# Reading a minibinder's interface with RbfA

The target is the 30S ribosome-binding factor RbfA from Buchnera aphidicola: MDDKVYKNFHRLQRISEEIKKAIACIIQKYINDPRINRFSTISDIILSKDYTYAKVFISCHKKNHSFTIFSLKILNNASNYIRFLLSKRLNLRVVPKIKFFYDSSFIDGEKISNLLKCSKK

The starting design is an 83-residue minibinder: SLLRLMREMLAFARENLELARTKGGSEDLIREFEDLVREAEETVRRAEERGERAMERPMMRAMAKILRAVFRHPGELAALESQ

Folding the sequences together gives this model.
């Protein structure tokens, strides 16, 4: 029996790591502010099985709630530009759409989702 | 298209300029975003006239400047928006 499911799982993990590293480099290149670099990191990425969509989770060390929400607003407003930069860095056949989320290591996702509606007007 | 991305980033820069003007942002913040919006508007105009390919590098530079400026002022912009 072929290990195709096993190989596909590992390919997805490898591509997810490549995307995570590339987005981190892009953010670091354009955020040359020590205050920002100290307070935001990419904690995780979830790439869809068809490689078309990526959830990027940002942890923030600063406990300022307004700063955290605004940083996510910035990243999501620039997500199409970040996707373009990602396409320039990686030789992927499909470049995923990107959405940034707050890492809710101790808060449920629904509560965080309501806070992250900062792009709503 | 790259021109669409440029227009999205211009709109984002305009939103931050408007926020700074209406909510009492610092003079440095307002001036910085005024310069960014002016440059981005001219870049869009030239791209509409000359084509996206001819203006690819200027558009990428303008978008990078906008992104960097927003990340330089996140505390002040966040405070203004929460008012």
């Amino acid at each position: 029996m072929d290990d195709k499911v096993y190989k596909n799982f590992h390919r997805l993990q490898r591509i997810s790591e490549e995307i995570k590293k590339a987005i981190a480099c892009i953010i670091q290149k354009y955020i040359n502010d020590p205050r920002i670099n100290r307070f935001s990191t990419i904690s995780d990425i979830i790439l869809s099985k068809d490689y078309t969509y990526a959830k990027v989770f940002i942890s923030c060390h600063k406990k300022n709630h307004s700063f955290t929400i605004f940083s996510l607003k910035i990243l999501n407003n620039a997500s199409n530009y970040i996707r373009f930069l990602l396409s320039k860095r990686l030789n992927l056949r499909v470049v995923p759409k990107i959405k940034f989320f707050y890492d809710s290591s101790f808060i449920d996702g629904e509560k965080i989702s309501n806070l992250l509606k900062c792009s709503k007007k | 298209s790259l021109l669409r991305l440029m227009r999205e980033m211009l709109a984002f820069a305009r939103e931050n300029l408007e926020l700074a003007r209406t909510k009492g942002g610092s003079e440095d913040l307002i001036r910085e975003f005024e310069d960014l919006v002016r440059e981005a508007e001219e870049t869009v105009r030239r791209a509409e006239e000359r084509g996206e390919r001819a203006m690819e590098r200027p558009m990428m530079r303008a978008m990078a400047k906008i992104l960097r400026a927003v990340f330089r002022h996140p505390g002040e912009l966040a405070a203004l928006e929460s008012q």

The site on RbfA is mostly helical. Target residues F67, F70, I74, A78, Y81 and F84 form a hydrophobic strip, with Y30, I31 and I36 alongside and the polar K73, N77, N80 and K88 at its margins. The binder lays helices 1 and 3 against this surface.

Every structure and outcome here is a computed prediction, and none comes from measurement. Each variant is built on the working design, the best so far, and is compared with it.

## Helix 3 against the target's Y30, I31 and Y81

M63W is predicted to weaken binding. The binder's M63 rests against target Y81, and with tryptophan there the complex cannot be modelled reliably. Methionine can bend around a neighbouring ring, whereas the larger, rigid indole probably finds too little room.

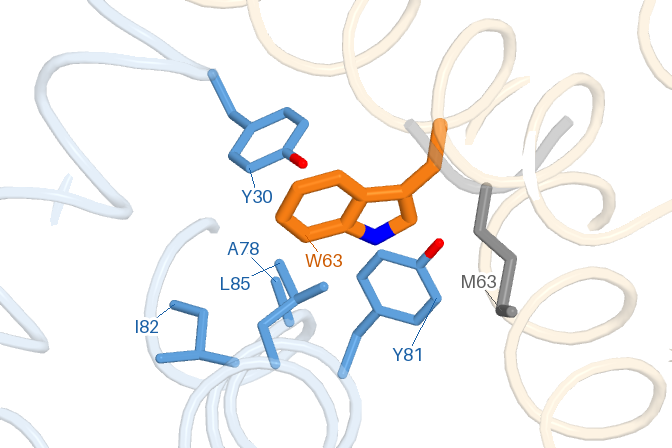
M63W near target Y30, A78, Y81 and L85, with the old side chain in gray, the new one in orange and target residues in blue. These views use one predicted model apiece and draw its polar contacts as dashes; the text follows the consensus of the predictions, so the two can differ.

With F71D, predicted binding is greatly reduced. The binder's F71 sits among target I31, I74 and L75, all aliphatic, and the variant has no dependable placement on RbfA. The likely cost is twofold: the ring's packing disappears, and a carboxylate must shed water to enter a nonpolar patch.

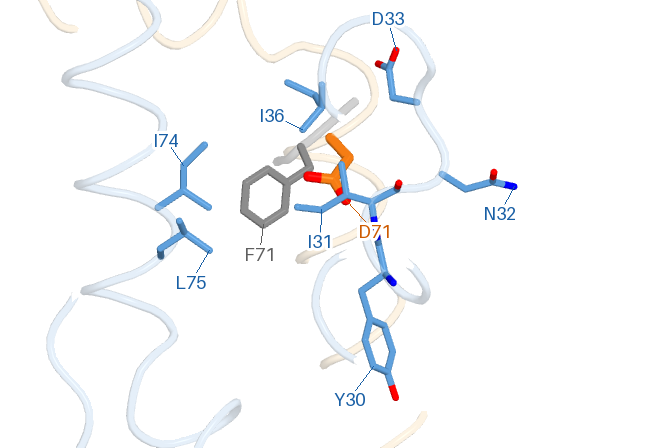
F71D, overlaid on the earlier design's pose, near target Y30, I31, I36, I74 and L75.

L67I ranks worse. The binder's L67 touches target Y30 and Y81, while the isoleucine's contacts are too uncertain to describe. These side chains are the same size, but isoleucine branches closer to the backbone and favors helices less, so shape may matter here as well as hydrophobicity.

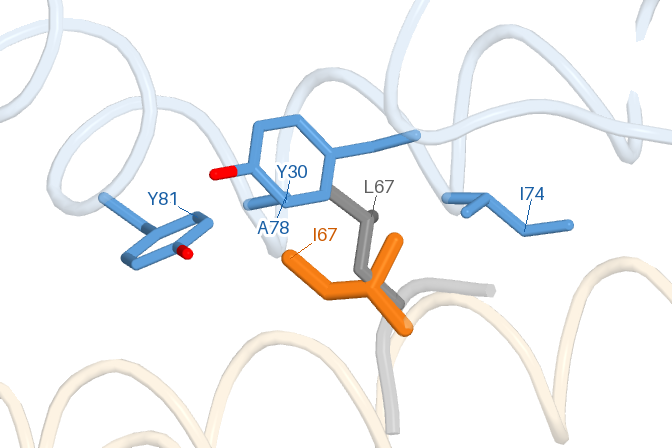
L67I with target Y30, I74, A78 and Y81.

A64F underperforms in silico by a wide margin. The binder's A64 places its methyl group against target Y30, and no convincing bound arrangement emerges with phenylalanine. A plausible reading is that the ring crowds a spot where the proteins already lie close together.

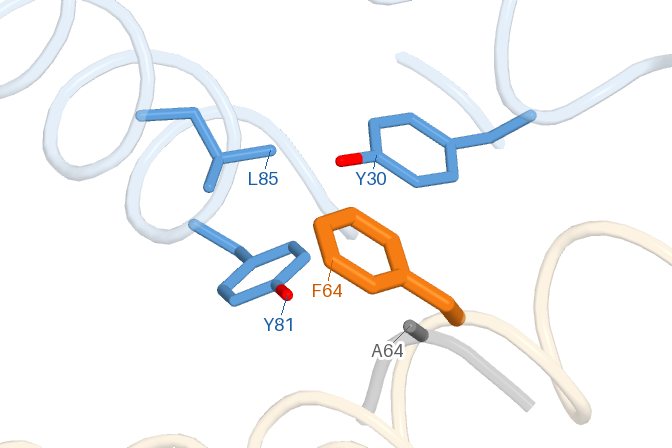
A64F beside target Y30, Y81 and L85.

## Around the target's F84, A78 and F70

M60Q leaves predicted binding essentially unchanged. At this helix 3 position, glutamine lies against target F84 as methionine does, and the binder's M9 picks up a contact with target Y81. Glutamine's methylene groups can apparently supply similar packing. Without a clear gain, the working design keeps M60.

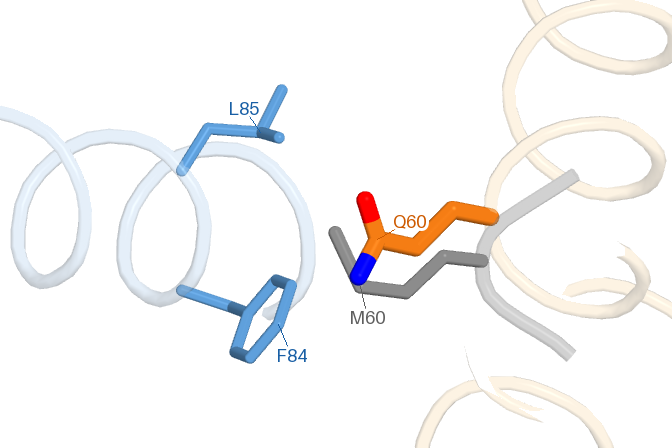
M60Q next to target F84 and L85.

M9H is predicted to diminish binding sharply. M9 reaches from binder helix 1 to target A78, and the histidine variant yields no trustworthy complex. A flexible, nonpolar chain suits the space over a small alanine, where a polar ring may fit poorly and lack hydrogen-bond partners.

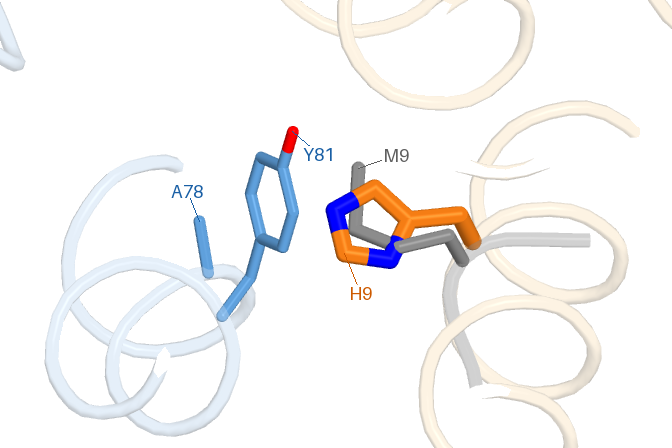
M9H facing target A78 and Y81.

L2I ranks about the same as the working design and is not kept. Both side chains contact target F84 from the beginning of binder helix 1. The same substitution is costly at binder position 67, which suggests that a residue near the chain's end has more freedom to adjust.

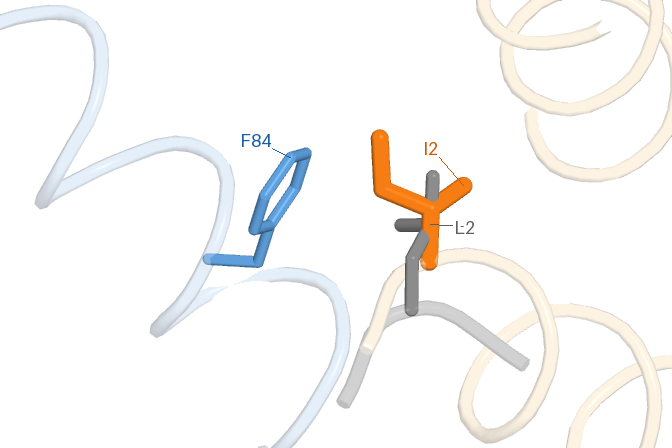
L2I beside target F84.

A78H, late in binder helix 3, also makes little difference to predicted binding. Histidine retains alanine's contact with target F70, and the binder's P74 now touches that ring too. There seems to be spare room here, but the added contact brings no evident benefit, so alanine stays.

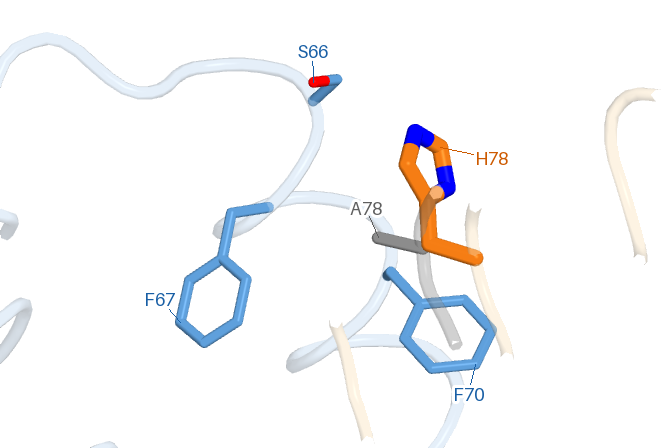
The binder's A78H with target S66, F67 and F70.

## Helix 1 along the target's I74, N77 and N80

Together, E8D and F12Q are predicted to weaken binding. In the working design, E8 hydrogen-bonds to target N80 and F12 lies over target I74 and N77; the variant's placement is uncertain. The shorter aspartate may fail to reach its partner, and glutamine lacks a broad nonpolar face. Either or both could be responsible.

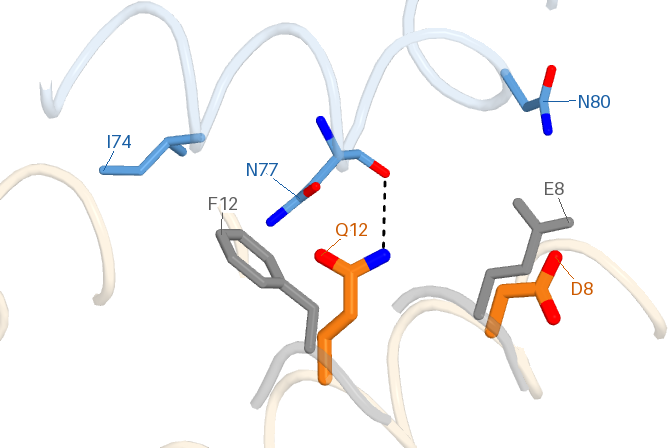
E8D and F12Q near target I74, N77 and N80.

The pair L2W and F12H ranks far worse. It alters the binder's contacts with target F84 at position 2 and with target I74 and N77 at position 12, and no reliable model shows what replaces them. Tryptophan could be too bulky or histidine too polar, but their effects cannot be separated.

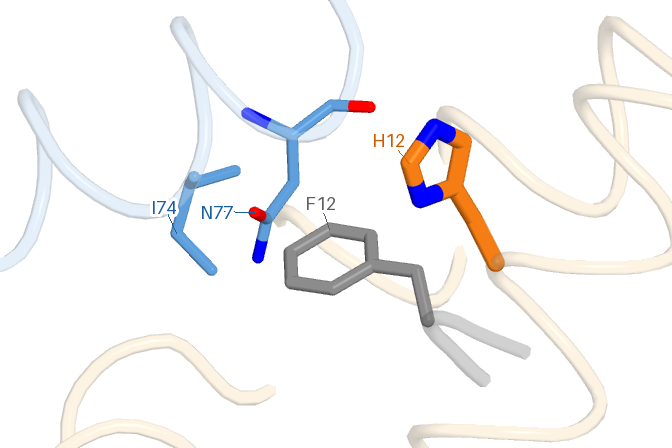
F12H with target I74 and N77.

Predicted binding is also reduced by F12D with N16I. The binder's N16 only grazes target F70, and the new side chains cannot be placed with confidence. Trading the F12 ring for a charge beside target I74 is a plausible cause, although N16I may contribute. The starting sequence remains the working design.

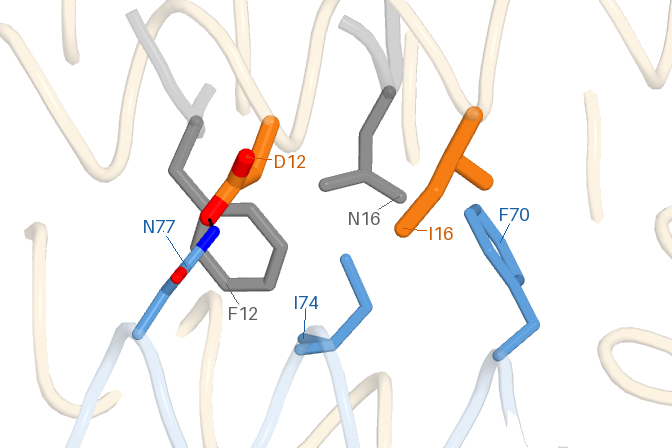
F12D and N16I opposite target F70, I74 and N77.

L5P is predicted to strengthen binding greatly. The binder's L5 contacts target N80 and F84, whereas proline contacts N80 and Y81. Further along helix 1, the binder's F12 gains packing against target K73, and its E15 forms a salt bridge with the same lysine.

Proline usually disrupts helices because it lacks a backbone amide hydrogen, but it is more easily tolerated near a helix's beginning. The changes two to three turns away suggest that replacing leucine lets helix 1 settle differently against the target. This variant becomes the working design.

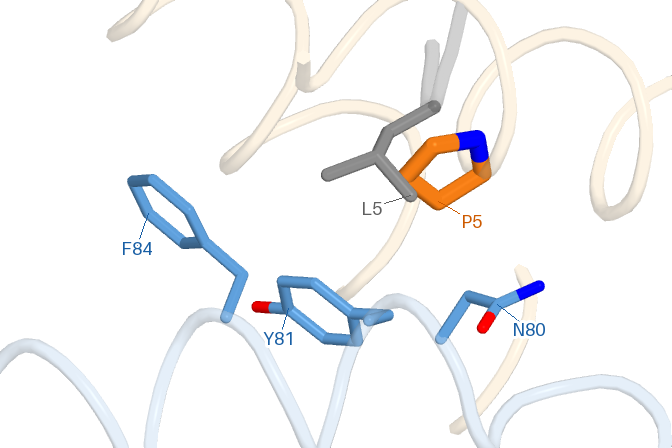
L5P near target N80, Y81 and F84.

## Helix 3 from the target's F67 to its tyrosines

P74V outperforms the working design in silico and is carried forward. In the L5P background, the binder's P74 touches target F67; valine keeps that contact and also reaches target I74. The gain may come from added nonpolar packing, from removing a proline well inside helix 3, or from both. Set beside L5P, this shows how much proline's predicted effect depends on its location.

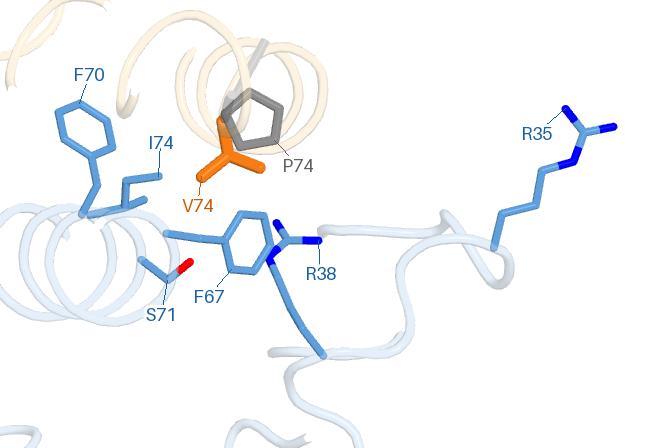
P74V among target F67, F70, S71 and I74.

With E81D, predicted binding is about unchanged. The binder's aspartate preserves both the packing against target F70 and the salt bridge to target K73, so either acid seems long enough. Elsewhere, the salt bridge between binder E56 and target K88 is lost without an evident net penalty. The working design retains E81.

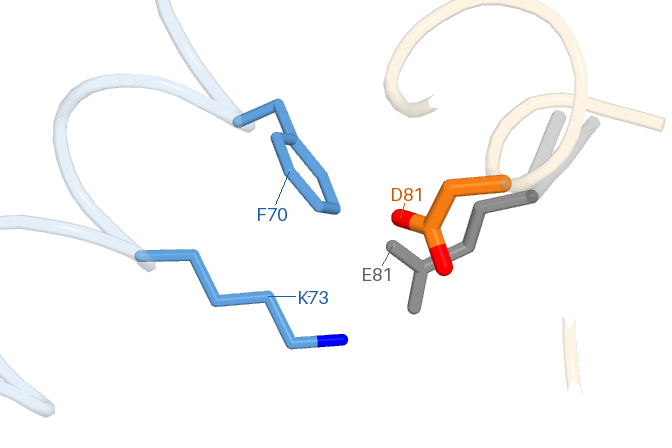
E81D beside target F70 and K73.

A64D combined with V74F is predicted to boost binding, and both mutations enter the working design. Where the binder's A64 simply touches target Y30, D64 packs against and hydrogen-bonds to both Y30 and Y81. The binder's F74 keeps valine's contacts with target F67 and I74 and adds I36, F70 and S71. Elsewhere, binder L2 gains packing and M60 a backbone hydrogen bond with target Y81, binder L67 reaches target A78, and binder F71 loses touch with target L75.

Both mutations make chemical sense: tyrosine hydroxyls can donate hydrogen bonds to a carboxylate, and a phenyl ring can span a wide hydrophobic patch. Neither is tested alone, so neither can claim the gain. Still, comparison with A64F and F71D suggests that position 64 accepts a compact side chain, and that aspartate is better tolerated where it has polar partners.

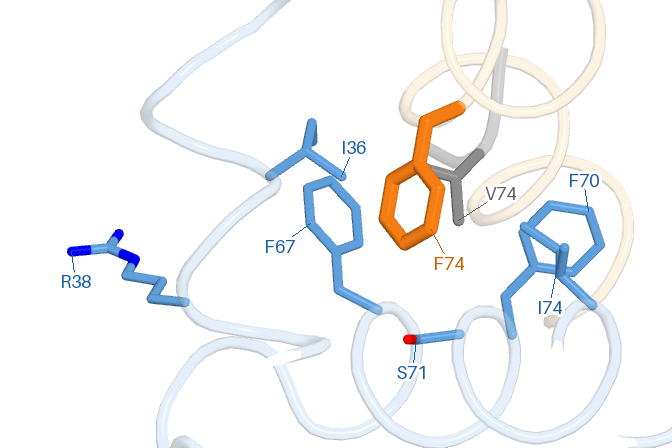
V74F among target I36, F67, F70, S71 and I74.

## Helix 1 beside the target's K73 and I74

F12I ranks worse and is not adopted. The binder's F12 covers target K73, I74 and N77, while isoleucine keeps N77, adds A78 and loses the other two. The effects spread: binder L2 and D64 lose their contacts with target Y81, including the D64 hydrogen bond, although M9 gains one. Binder D64 forms a salt bridge with target K29, but that lysine also lies close to the binder's positively charged R68.

This mutation isolates position 12, and it suggests that hydrophobicity alone is insufficient there. A preference for a broad, nonpolar ring would also fit the paired variants carrying glutamine, histidine or aspartate.

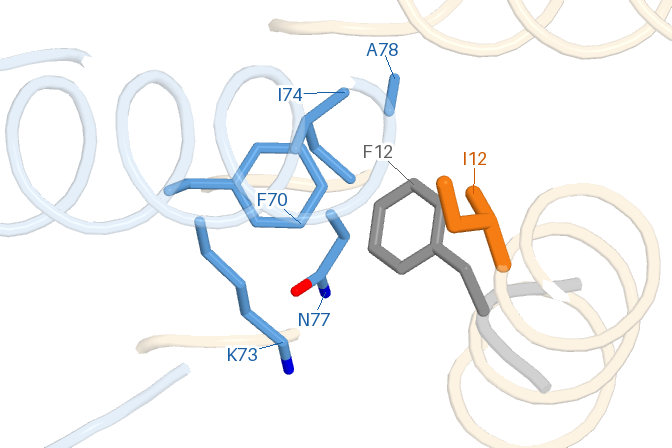
F12I with target F70, K73, I74, N77 and A78.

## The interface as a whole

The best design carries L5P, A64D and P74F, the last reached by way of valine, and ranks far better than the start in predicted binding. Its interface is modelled with confidence.

Its sequence is: SLLRPMREMLAFARENLELARTKGGSEDLIREFEDLVREAEETVRRAEERGERAMERPMMRAMDKILRAVFRHFGELAALESQ

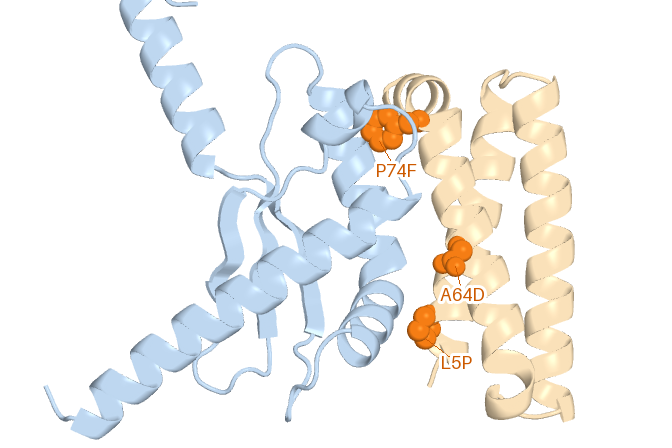
The final complex, with the target in pale blue, the binder in pale orange and the side chains that differ from the start as orange spheres.

The predictions favor a binder that covers RbfA's hydrophobic strip with closely fitted side chains. On binder helix 3, that means phenylalanine at 71 against target I31 and I74, leucine at 67 against target Y30 and Y81, and flexible methionine at 63. Binder position 74 does better with valine than proline, and better again with phenylalanine when paired with D64, which hydrogen-bonds to the target's tyrosines. On helix 1, the predictions favor proline at 5, methionine at 9 over target A78, and phenylalanine at 12 across target K73, I74 and N77.

Around this core, binder E8 meets target N80, and E15 and E81 pair with target K73, though their individual contributions are not established. Binder positions 2, 60, 78 and 81 each tolerate a substitution with little predicted effect. The changes to avoid, by these predictions, are bulky rings at binder positions 63 and 64, branching near the backbone at 67, a charge in place of F71, a polar ring at 9 and loss of the phenyl ring at 12.